Q: The target is a DUF3846 domain-containing protein from Clostridia, possibly just one domain of it, and the binder is a nanobody.

Target: MNTYEVTITETLERKIEVEAESVEEAQRRVKEGWENSDYILLPDDFSDVNFSTKEIGNQKIKVVLLEPGKIARTAEIGTSLKDLQEIVDGYIETAHFFDEPVCLVCNEEGKVRELPINRGIYDKNKKLIDVIVGTAFICDCSGEEFGSLSDEQIKKYTKELMYPEKFYFNGNEIVGKKFNPNNREHER

Starting nanobody: QVQLVESGGGLVQAGGSLRLSCAASGRTSSIIAMGWFRQAPGKEREFVAAIFYLLGSTYYADSVKGRFTISRDNAKNTVYLQMNSLKPEDTAVYYCAAATEIYGTASDEDSYNYWGQGTQVTVSS

Predicted starting complex, target first:
Amino acid sequence: MNTYEVTITETLERKIEVEAESVEEAQRRVKEGWENSDYILLPDDFSDVNFSTKEIGNQKIKVVLLEPGKIARTAEIGTSLKDLQEIVDGYIETAHFFDEPVCLVCNEEGKVRELPINRGIYDKNKKLIDVIVGTAFICDCSGEEFGSLSDEQIKKYTKELMYPEKFYFNGNEIVGKKFNPNNREHER
Amino acid sequence: QVQLVESGGGLVQAGGSLRLSCAASGRTSSIIAMGWFRQAPGKEREFVAAIFYLLGSTYYADSVKGRFTISRDNAKNTVYLQMNSLKPEDTAVYYCAAATEIYGTASDEDSYNYWGQGTQVTVSS
């Protein structure tokens, strides 16, 4: 079962005869009349209908995938709502933590559902401002739909977010510590 | 390091209430989460409730939601479990646990590296 967007375009046409000193004046007069509702096109003015169809949610995009307890990796994911919800295991939440139009997408209910701790989110001063739980991904969000990261962005965010984090109290505040999941000392 | 001592257990009739306490001592400034687990005879230990300082949140097992409340008194390094509307199924030894590092979930007992001795709760019908 696939999802499609079908655009229905109906063309209404009416020919208007006017007397004018030029082509430009004729067009201007009719345009002004139309803007003033002197010409209201009706169903009898129908001349054509066109249907255009595109498949939605079947395109794959290139992202940085962040899984709890695992090193960051590149992934290609589908973009239908169902695809995105399967990745984060629930309803999606979008957050804009980056200096460019790049989004972090995660489970909106992850903390309530007790999804496992993933990584911390830090501001420009390296201060912890939030903690992401459950599986998340980083994608382009410069347009109206999620898109692929560039190769440069993939390298940048994979490096910045490579390791999962442990959290502890340093005597004053909660801080994150990156760990390599292949090092068993970090599992204690 | 960190020592945990539970108290407040006992015998109570179904529908009644108990309040468990867990006093922490030692290097308590490093604790960033505390939780309660329980073990009934012949069963595996199961998660009851936790308070995660990291997320500023509390978590509960489905079987106790709406009936149990976990809370903390930082001045006394003490965590409480208020148990209301008790059922015979709640009969178990209740253990307090603490974590000094968190990277998993509240319900995973492997997330906790310090444990108390347990306190018996018995709910009669």

Where is the site?

A: It spans the target's Lys111 to Ile117, a mostly loop stretch, and strands bearing Val131, Val133, Glu165 to Phe169 and Ile174, with Phe179 nearby. Numbering is sequential along each chain, with no antibody scheme. All structures here are modelled, and every verdict on binding is a prediction drawn from them.

Q: What does the replacement Tyr103Glu do in the binder's CDR3?

A: Tyr103 rests against the target's Lys166 and Phe179. The variant outperforms the start in silico and becomes the running best. Glutamate keeps both neighbours, and its negative charge may suit Lys166, though no salt bridge appears.

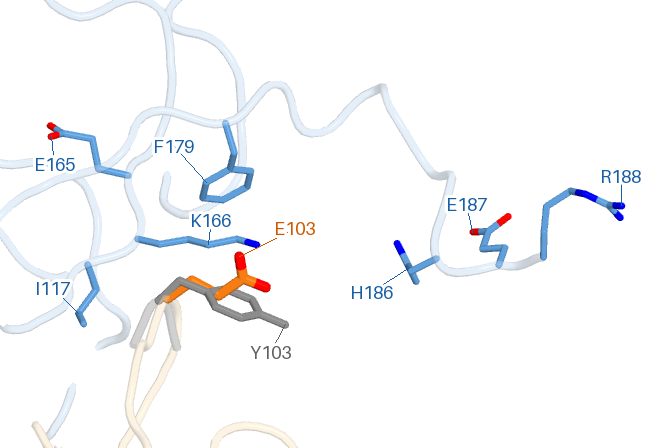
Tyr103Glu near Lys166 and Phe179, with the old side chain gray, the new one orange and target residues blue. Each close-up shows one of several predicted models, with close polar atoms joined by dashes; the description keeps to bonds found in a majority of the models.

Q: What about Leu54Val, Gly56Asp and Ser57Leu in CDR2, together with Glu103Tyr?

A: Leu54 touches the target's Ile117, Val131, Phe167 and Ile174, and Glu103 meets Lys166 and Phe179. Gly56 and Ser57 lack steady contacts. In silico, this set outperforms the running best and replaces it. Val54 keeps only Ile174, Asp56 stays free and Tyr103 retains its neighbours, while Leu57 reaches Lys111 and Ile117. The binder's Tyr59 and Tyr60 gain hydrogen bonds to the target's loop. Leu57's added surface may help, but no replacement is isolated.

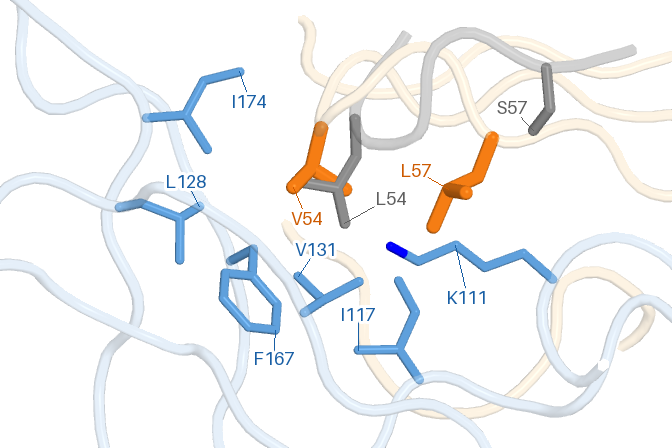
Leu54Val and Ser57Leu with the target's Lys111, Ile117, Val131 and Ile174.

Q: How does Tyr103Trp fare?

A: Tyr103 again lies against the target's Lys166 and Phe179. The variant roughly matches the running best in silico and is not kept. Tryptophan also reaches Gly69, but the larger ring apparently adds little.

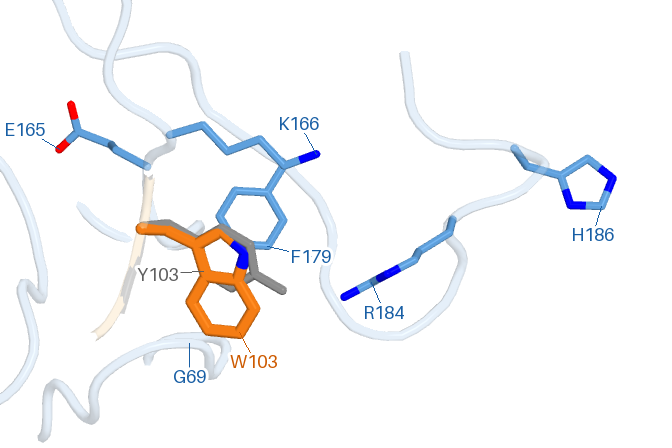
Tyr103Trp beside the target's Gly69, Lys166 and Phe179.

Q: And Tyr103Trp combined with Ser29Phe, Tyr59Lys and Gly104Met?

A: Besides Tyr103's contacts, Ser29 in CDR1 grazes the target's Phe169, Tyr59 touches Glu114 and hydrogen-bonds to Leu115's backbone, and Gly104 bonds backbone to backbone with Ile117. The combination underperforms by a wide margin in silico, and no reliable placement emerges. Tryptophan alone is tolerated, so suspicion falls on the others.

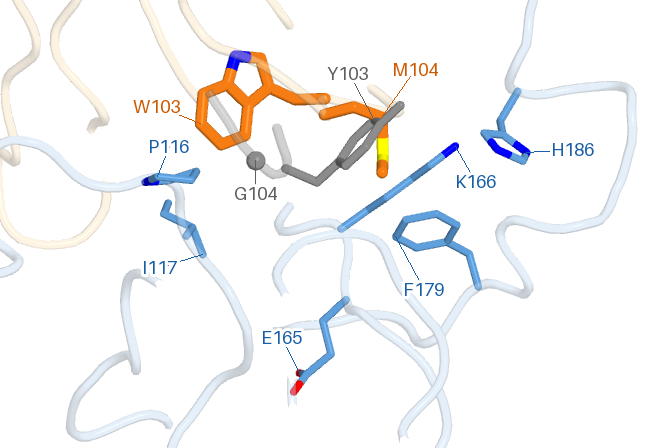
Tyr103Trp and Gly104Met overlaid on the earlier pose, near the target's Ile117, Lys166 and Phe179.

Q: What happens with Leu57Gly?

A: Leu57 leans on the target's Lys111 and Ile117. Glycine underperforms badly in silico, leaving the binder's position uncertain. Removing the side chain probably costs nonpolar contact and may loosen CDR2.

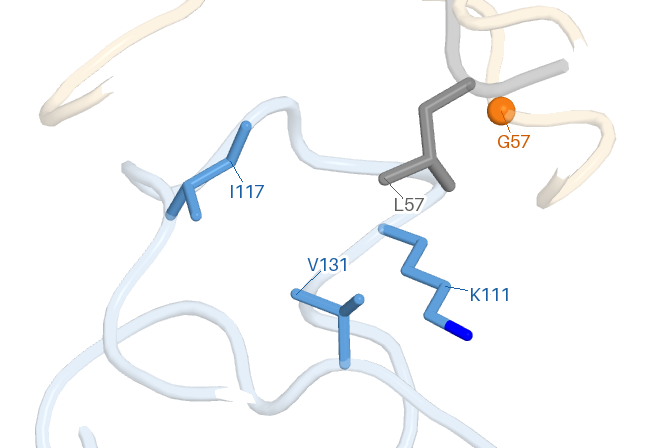
Leu57Gly with the target's Lys111, Ile117 and Val131.

Q: What does Tyr103Lys do?

A: The tyrosine contacts the target's Lys166 and Phe179. Its replacement underperforms the running best in silico. Lysine reaches the same neighbours, but a positive charge beside Lys166 is plausibly unfavorable.

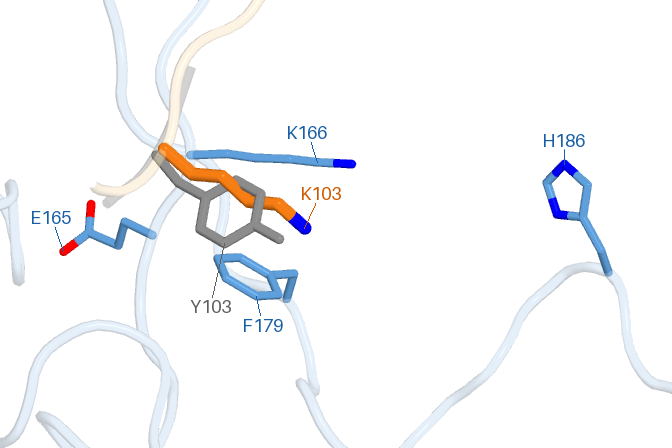
Tyr103Lys near the target's Lys166 and Phe179.

Q: How about Tyr59Phe in CDR2?

A: Tyr59 lies along the target's Glu114 and hydrogen-bonds to Leu115's backbone. In silico, the variant underperforms heavily. Phenylalanine touches Lys111 and Glu114 but has no hydroxyl for that bond, and the binder's Tyr60 also loses its bond to Glu114. The hydroxyl likely anchors CDR2 to the loop.

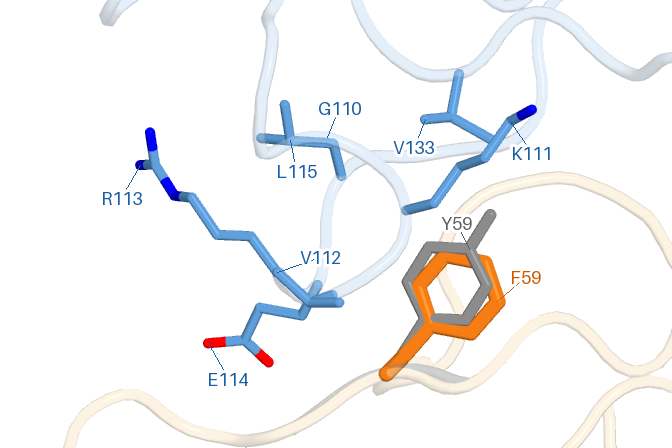
Tyr59Phe by the target's Lys111, Glu114 and Leu115, with the old binder overlaid on the new pose.

Q: What comes of Phe52Asn, also in CDR2?

A: Phe52 presses against the target's Ile117. Asparagine outperforms it by a wide margin in silico, giving a new running best. Asn52 only brushes Ile117, but Val54 gains Val131, and Leu55 gains Lys111 and Val131. Leu57 leaves Ile117, Tyr60 loses its bond, and Tyr59 now bonds to Lys111's backbone instead of Leu115's. The smaller residue may let CDR2 settle onto the hydrophobic strands.

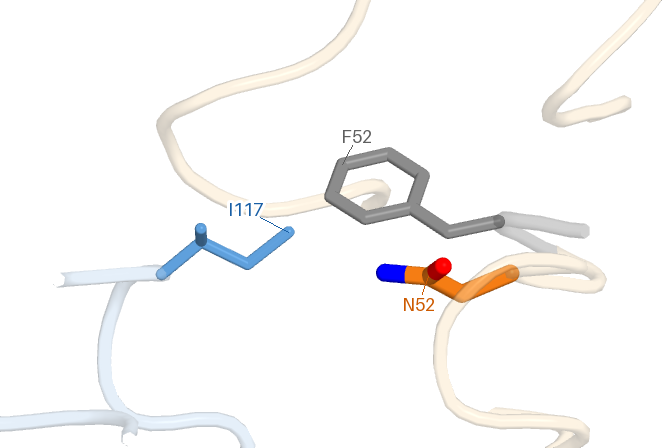
Phe52Asn beside the target's Ile117.

Q: What about Val54Leu with Glu109Leu, Asp110Glu and Ser111Gln in CDR3?

A: Val54 now touches the target's Val131, Phe167 and Ile174, and Asp110's backbone bonds to Arg188. The binder's Glu109 and Ser111 have no steady partners. This round comes out about level in silico, so the running best stands. Leu54 adds Ile117, while none of the new CDR3 residues holds a contact. Either hydrophobic residue seems acceptable at 54, and the Arg188 bond looks dispensable, though effects could cancel.

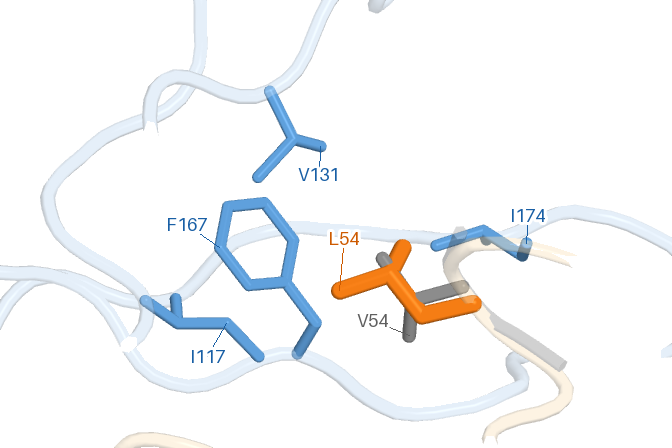
Val54Leu among the target's Ile117, Val131, Phe167 and Ile174.

Q: How does Tyr59Arg compare?

A: Tyr59 contacts the target's Glu114 and bonds to Lys111's backbone. Arginine underperforms sharply in silico. It forms a salt bridge with Glu114 and bonds to Val112's backbone, but the binder's Ser107 loses its side-chain bond to Glu114. The new charge pair may disturb a better arrangement around that glutamate.

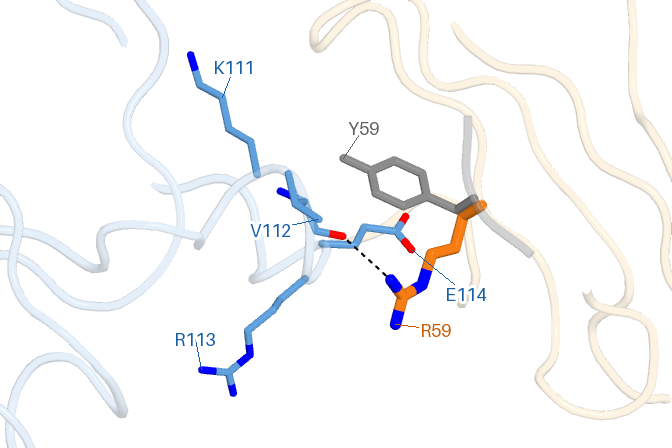
Tyr59Arg with the target's Lys111, Val112 and Glu114.

Q: And Ser107Val in CDR3?

A: Ser107 hydrogen-bonds to the target's Glu114 through both backbone and side chain. The replacement underperforms greatly in silico. Valine merely rests against Glu114, suggesting that nonpolar contact is a poor substitute for hydrogen bonds to a carboxylate.

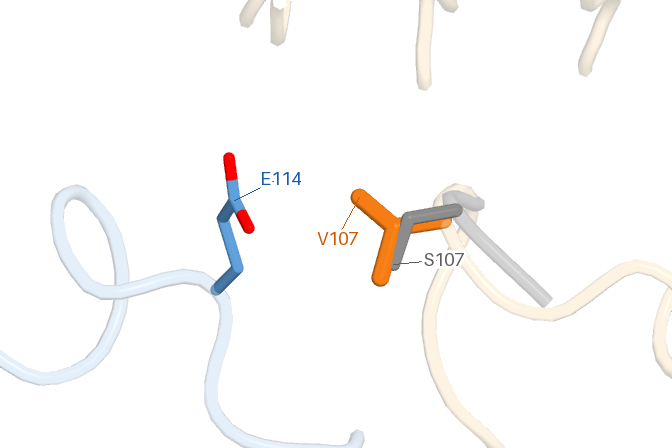
Ser107Val next to the target's Glu114.

Q: What follows from Ile32Val, Tyr103Arg, Gly104Asp and Thr105Lys?

A: Ile32 in CDR1 touches the target's Tyr168, Phe169 and Ile174. Tyr103 meets Lys166 and Phe179, Gly104 bonds to Ile117, and Thr105 contacts Glu114 and Pro116. Together, the replacements underperform severely in silico. Val32 keeps only Tyr168 and Lys105 only Glu114, while Arg103 and Asp104 disengage. The binder's Ile102 loses its backbone bond to Phe167, and Ser107 its bonds to Glu114. CDR3 seems to lose its grip, with no single cause isolated.

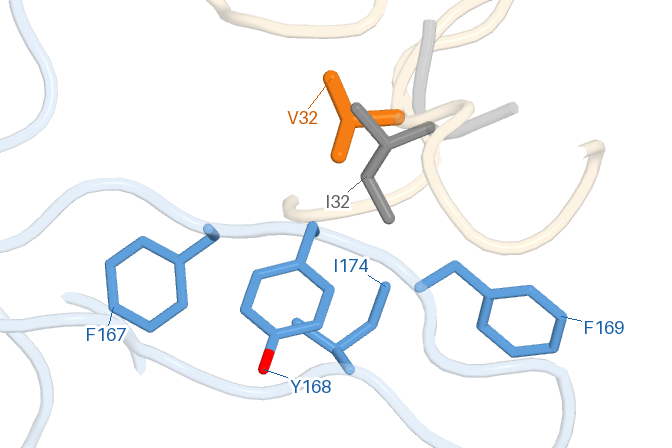
Ile32Val near the target's Tyr168, Phe169 and Ile174.

Q: What about Ile31His, Ile32Gln, Tyr59Arg and Gly104Asn?

A: Ile31 skims the target's Phe169, Ile32 meets Tyr168, Phe169 and Ile174, and Tyr59 and Gly104 bond to the backbones of Lys111 and Ile117, respectively. In silico, the group underperforms by a large margin. The binder shifts: His31 gains a backbone bond with Phe169 and Arg59 pairs with Glu114, but Gln32 and Asn104 make only glancing contact, and Leu55 and Leu57 lose partners. Arg59 is costly even alone, so the others' share is unclear.

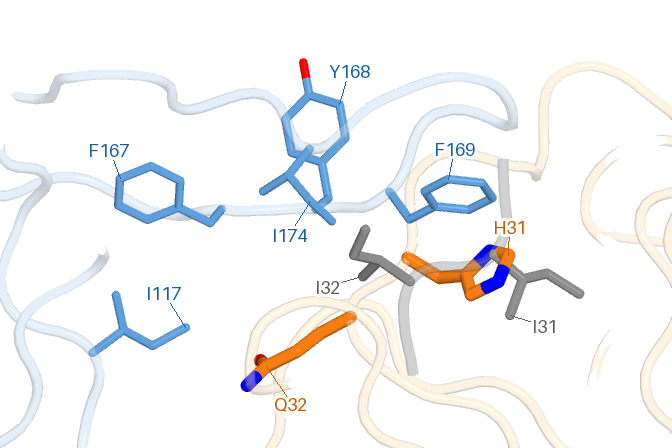
Ile31His and Ile32Gln with the target's Phe167, Tyr168 and Phe169.

Q: How does Tyr103Lys behave with Asn52 present?

A: Tyr103 still lies against the target's Lys166 and Phe179. Here the variant underperforms steeply in silico. Lys103 holds no steady contact, the binder moves, and Ile32 and Val54 both leave Ile174. Repulsion from Lys166 is again plausible, though the contacts don't explain why the penalty grows.

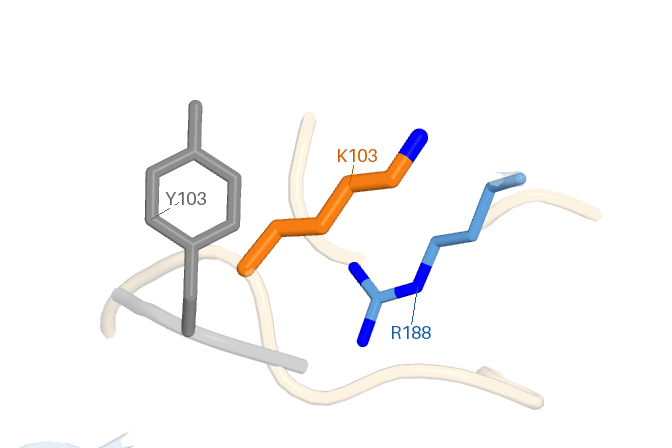
Tyr103Lys and the target's Arg188, with the old binder overlaid on the new pose.

Q: And Ser30Ile, Tyr103Trp, Ala106Asn and Ser107Gln?

A: Ser30 lightly touches the target's Phe169, Tyr103 contacts Lys166 and Phe179, and both Ala106 and Ser107 hydrogen-bond to Glu114. This variant strongly underperforms in silico. Trp103 keeps its neighbours, but the other new residues have no steady contacts, and Tyr59's bond disappears. Losing the hold on Glu114 is a likely contributor, although it is not isolated here.

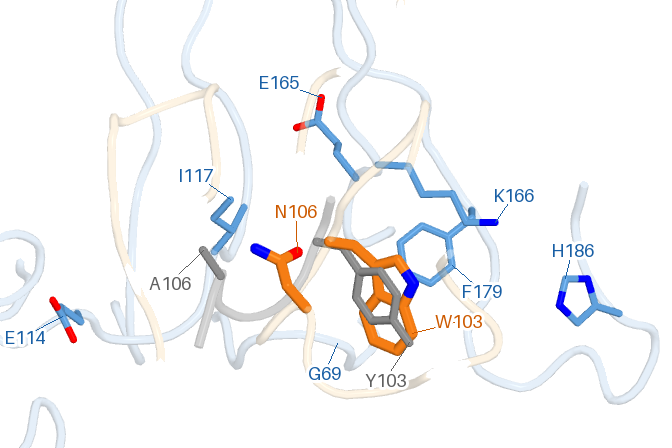
Tyr103Trp and Ala106Asn with the target's Glu114, Lys166 and Phe179.

Q: Which design is best overall?

A: The one carrying Phe52Asn, Leu54Val, Gly56Asp and Ser57Leu, with Tyr103 restored. It far outperforms the start in silico, with a confidently predicted interface.

Final nanobody: QVQLVESGGGLVQAGGSLRLSCAASGRTSSIIAMGWFRQAPGKEREFVAAINYVLDLTYYADSVKGRFTISRDNAKNTVYLQMNSLKPEDTAVYYCAAATEIYGTASDEDSYNYWGQGTQVTVSS

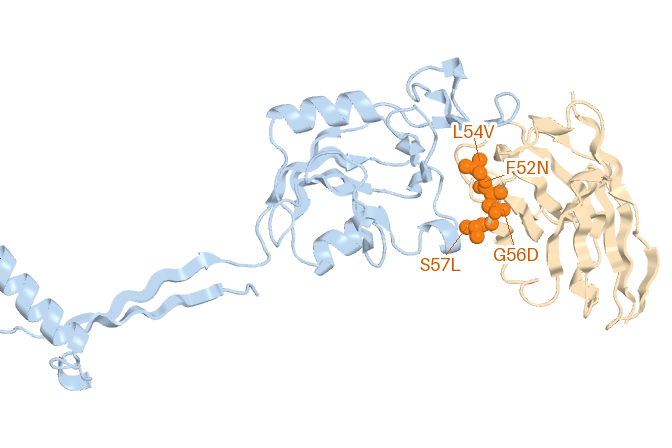
The final complex, with the target pale blue, the binder pale orange and side chains differing from the start as orange spheres.

Q: What does this target want from a binder?

A: The predictions favor hydrogen bonds to the target's loop combined with hydrophobic cover for its strands. In the binder, that means Tyr59 with its hydroxyl, plus Ala106 and Ser107 bonding to Glu114. Ile102 and Gly104 supply backbone bonds to Phe167 and Ile117, though neither is varied alone. Ile32, Val54, Leu55 and Leu57 provide the nonpolar contacts, and asparagine is favored over phenylalanine at 52. Beside the target's Lys166, position 103 accepts an aromatic ring or, in the starting background, glutamate. The predictions argue against a positive charge at 103, glycine at 57, phenylalanine or arginine at 59, and replacements that give up the hydrogen bonds from 107 to Glu114.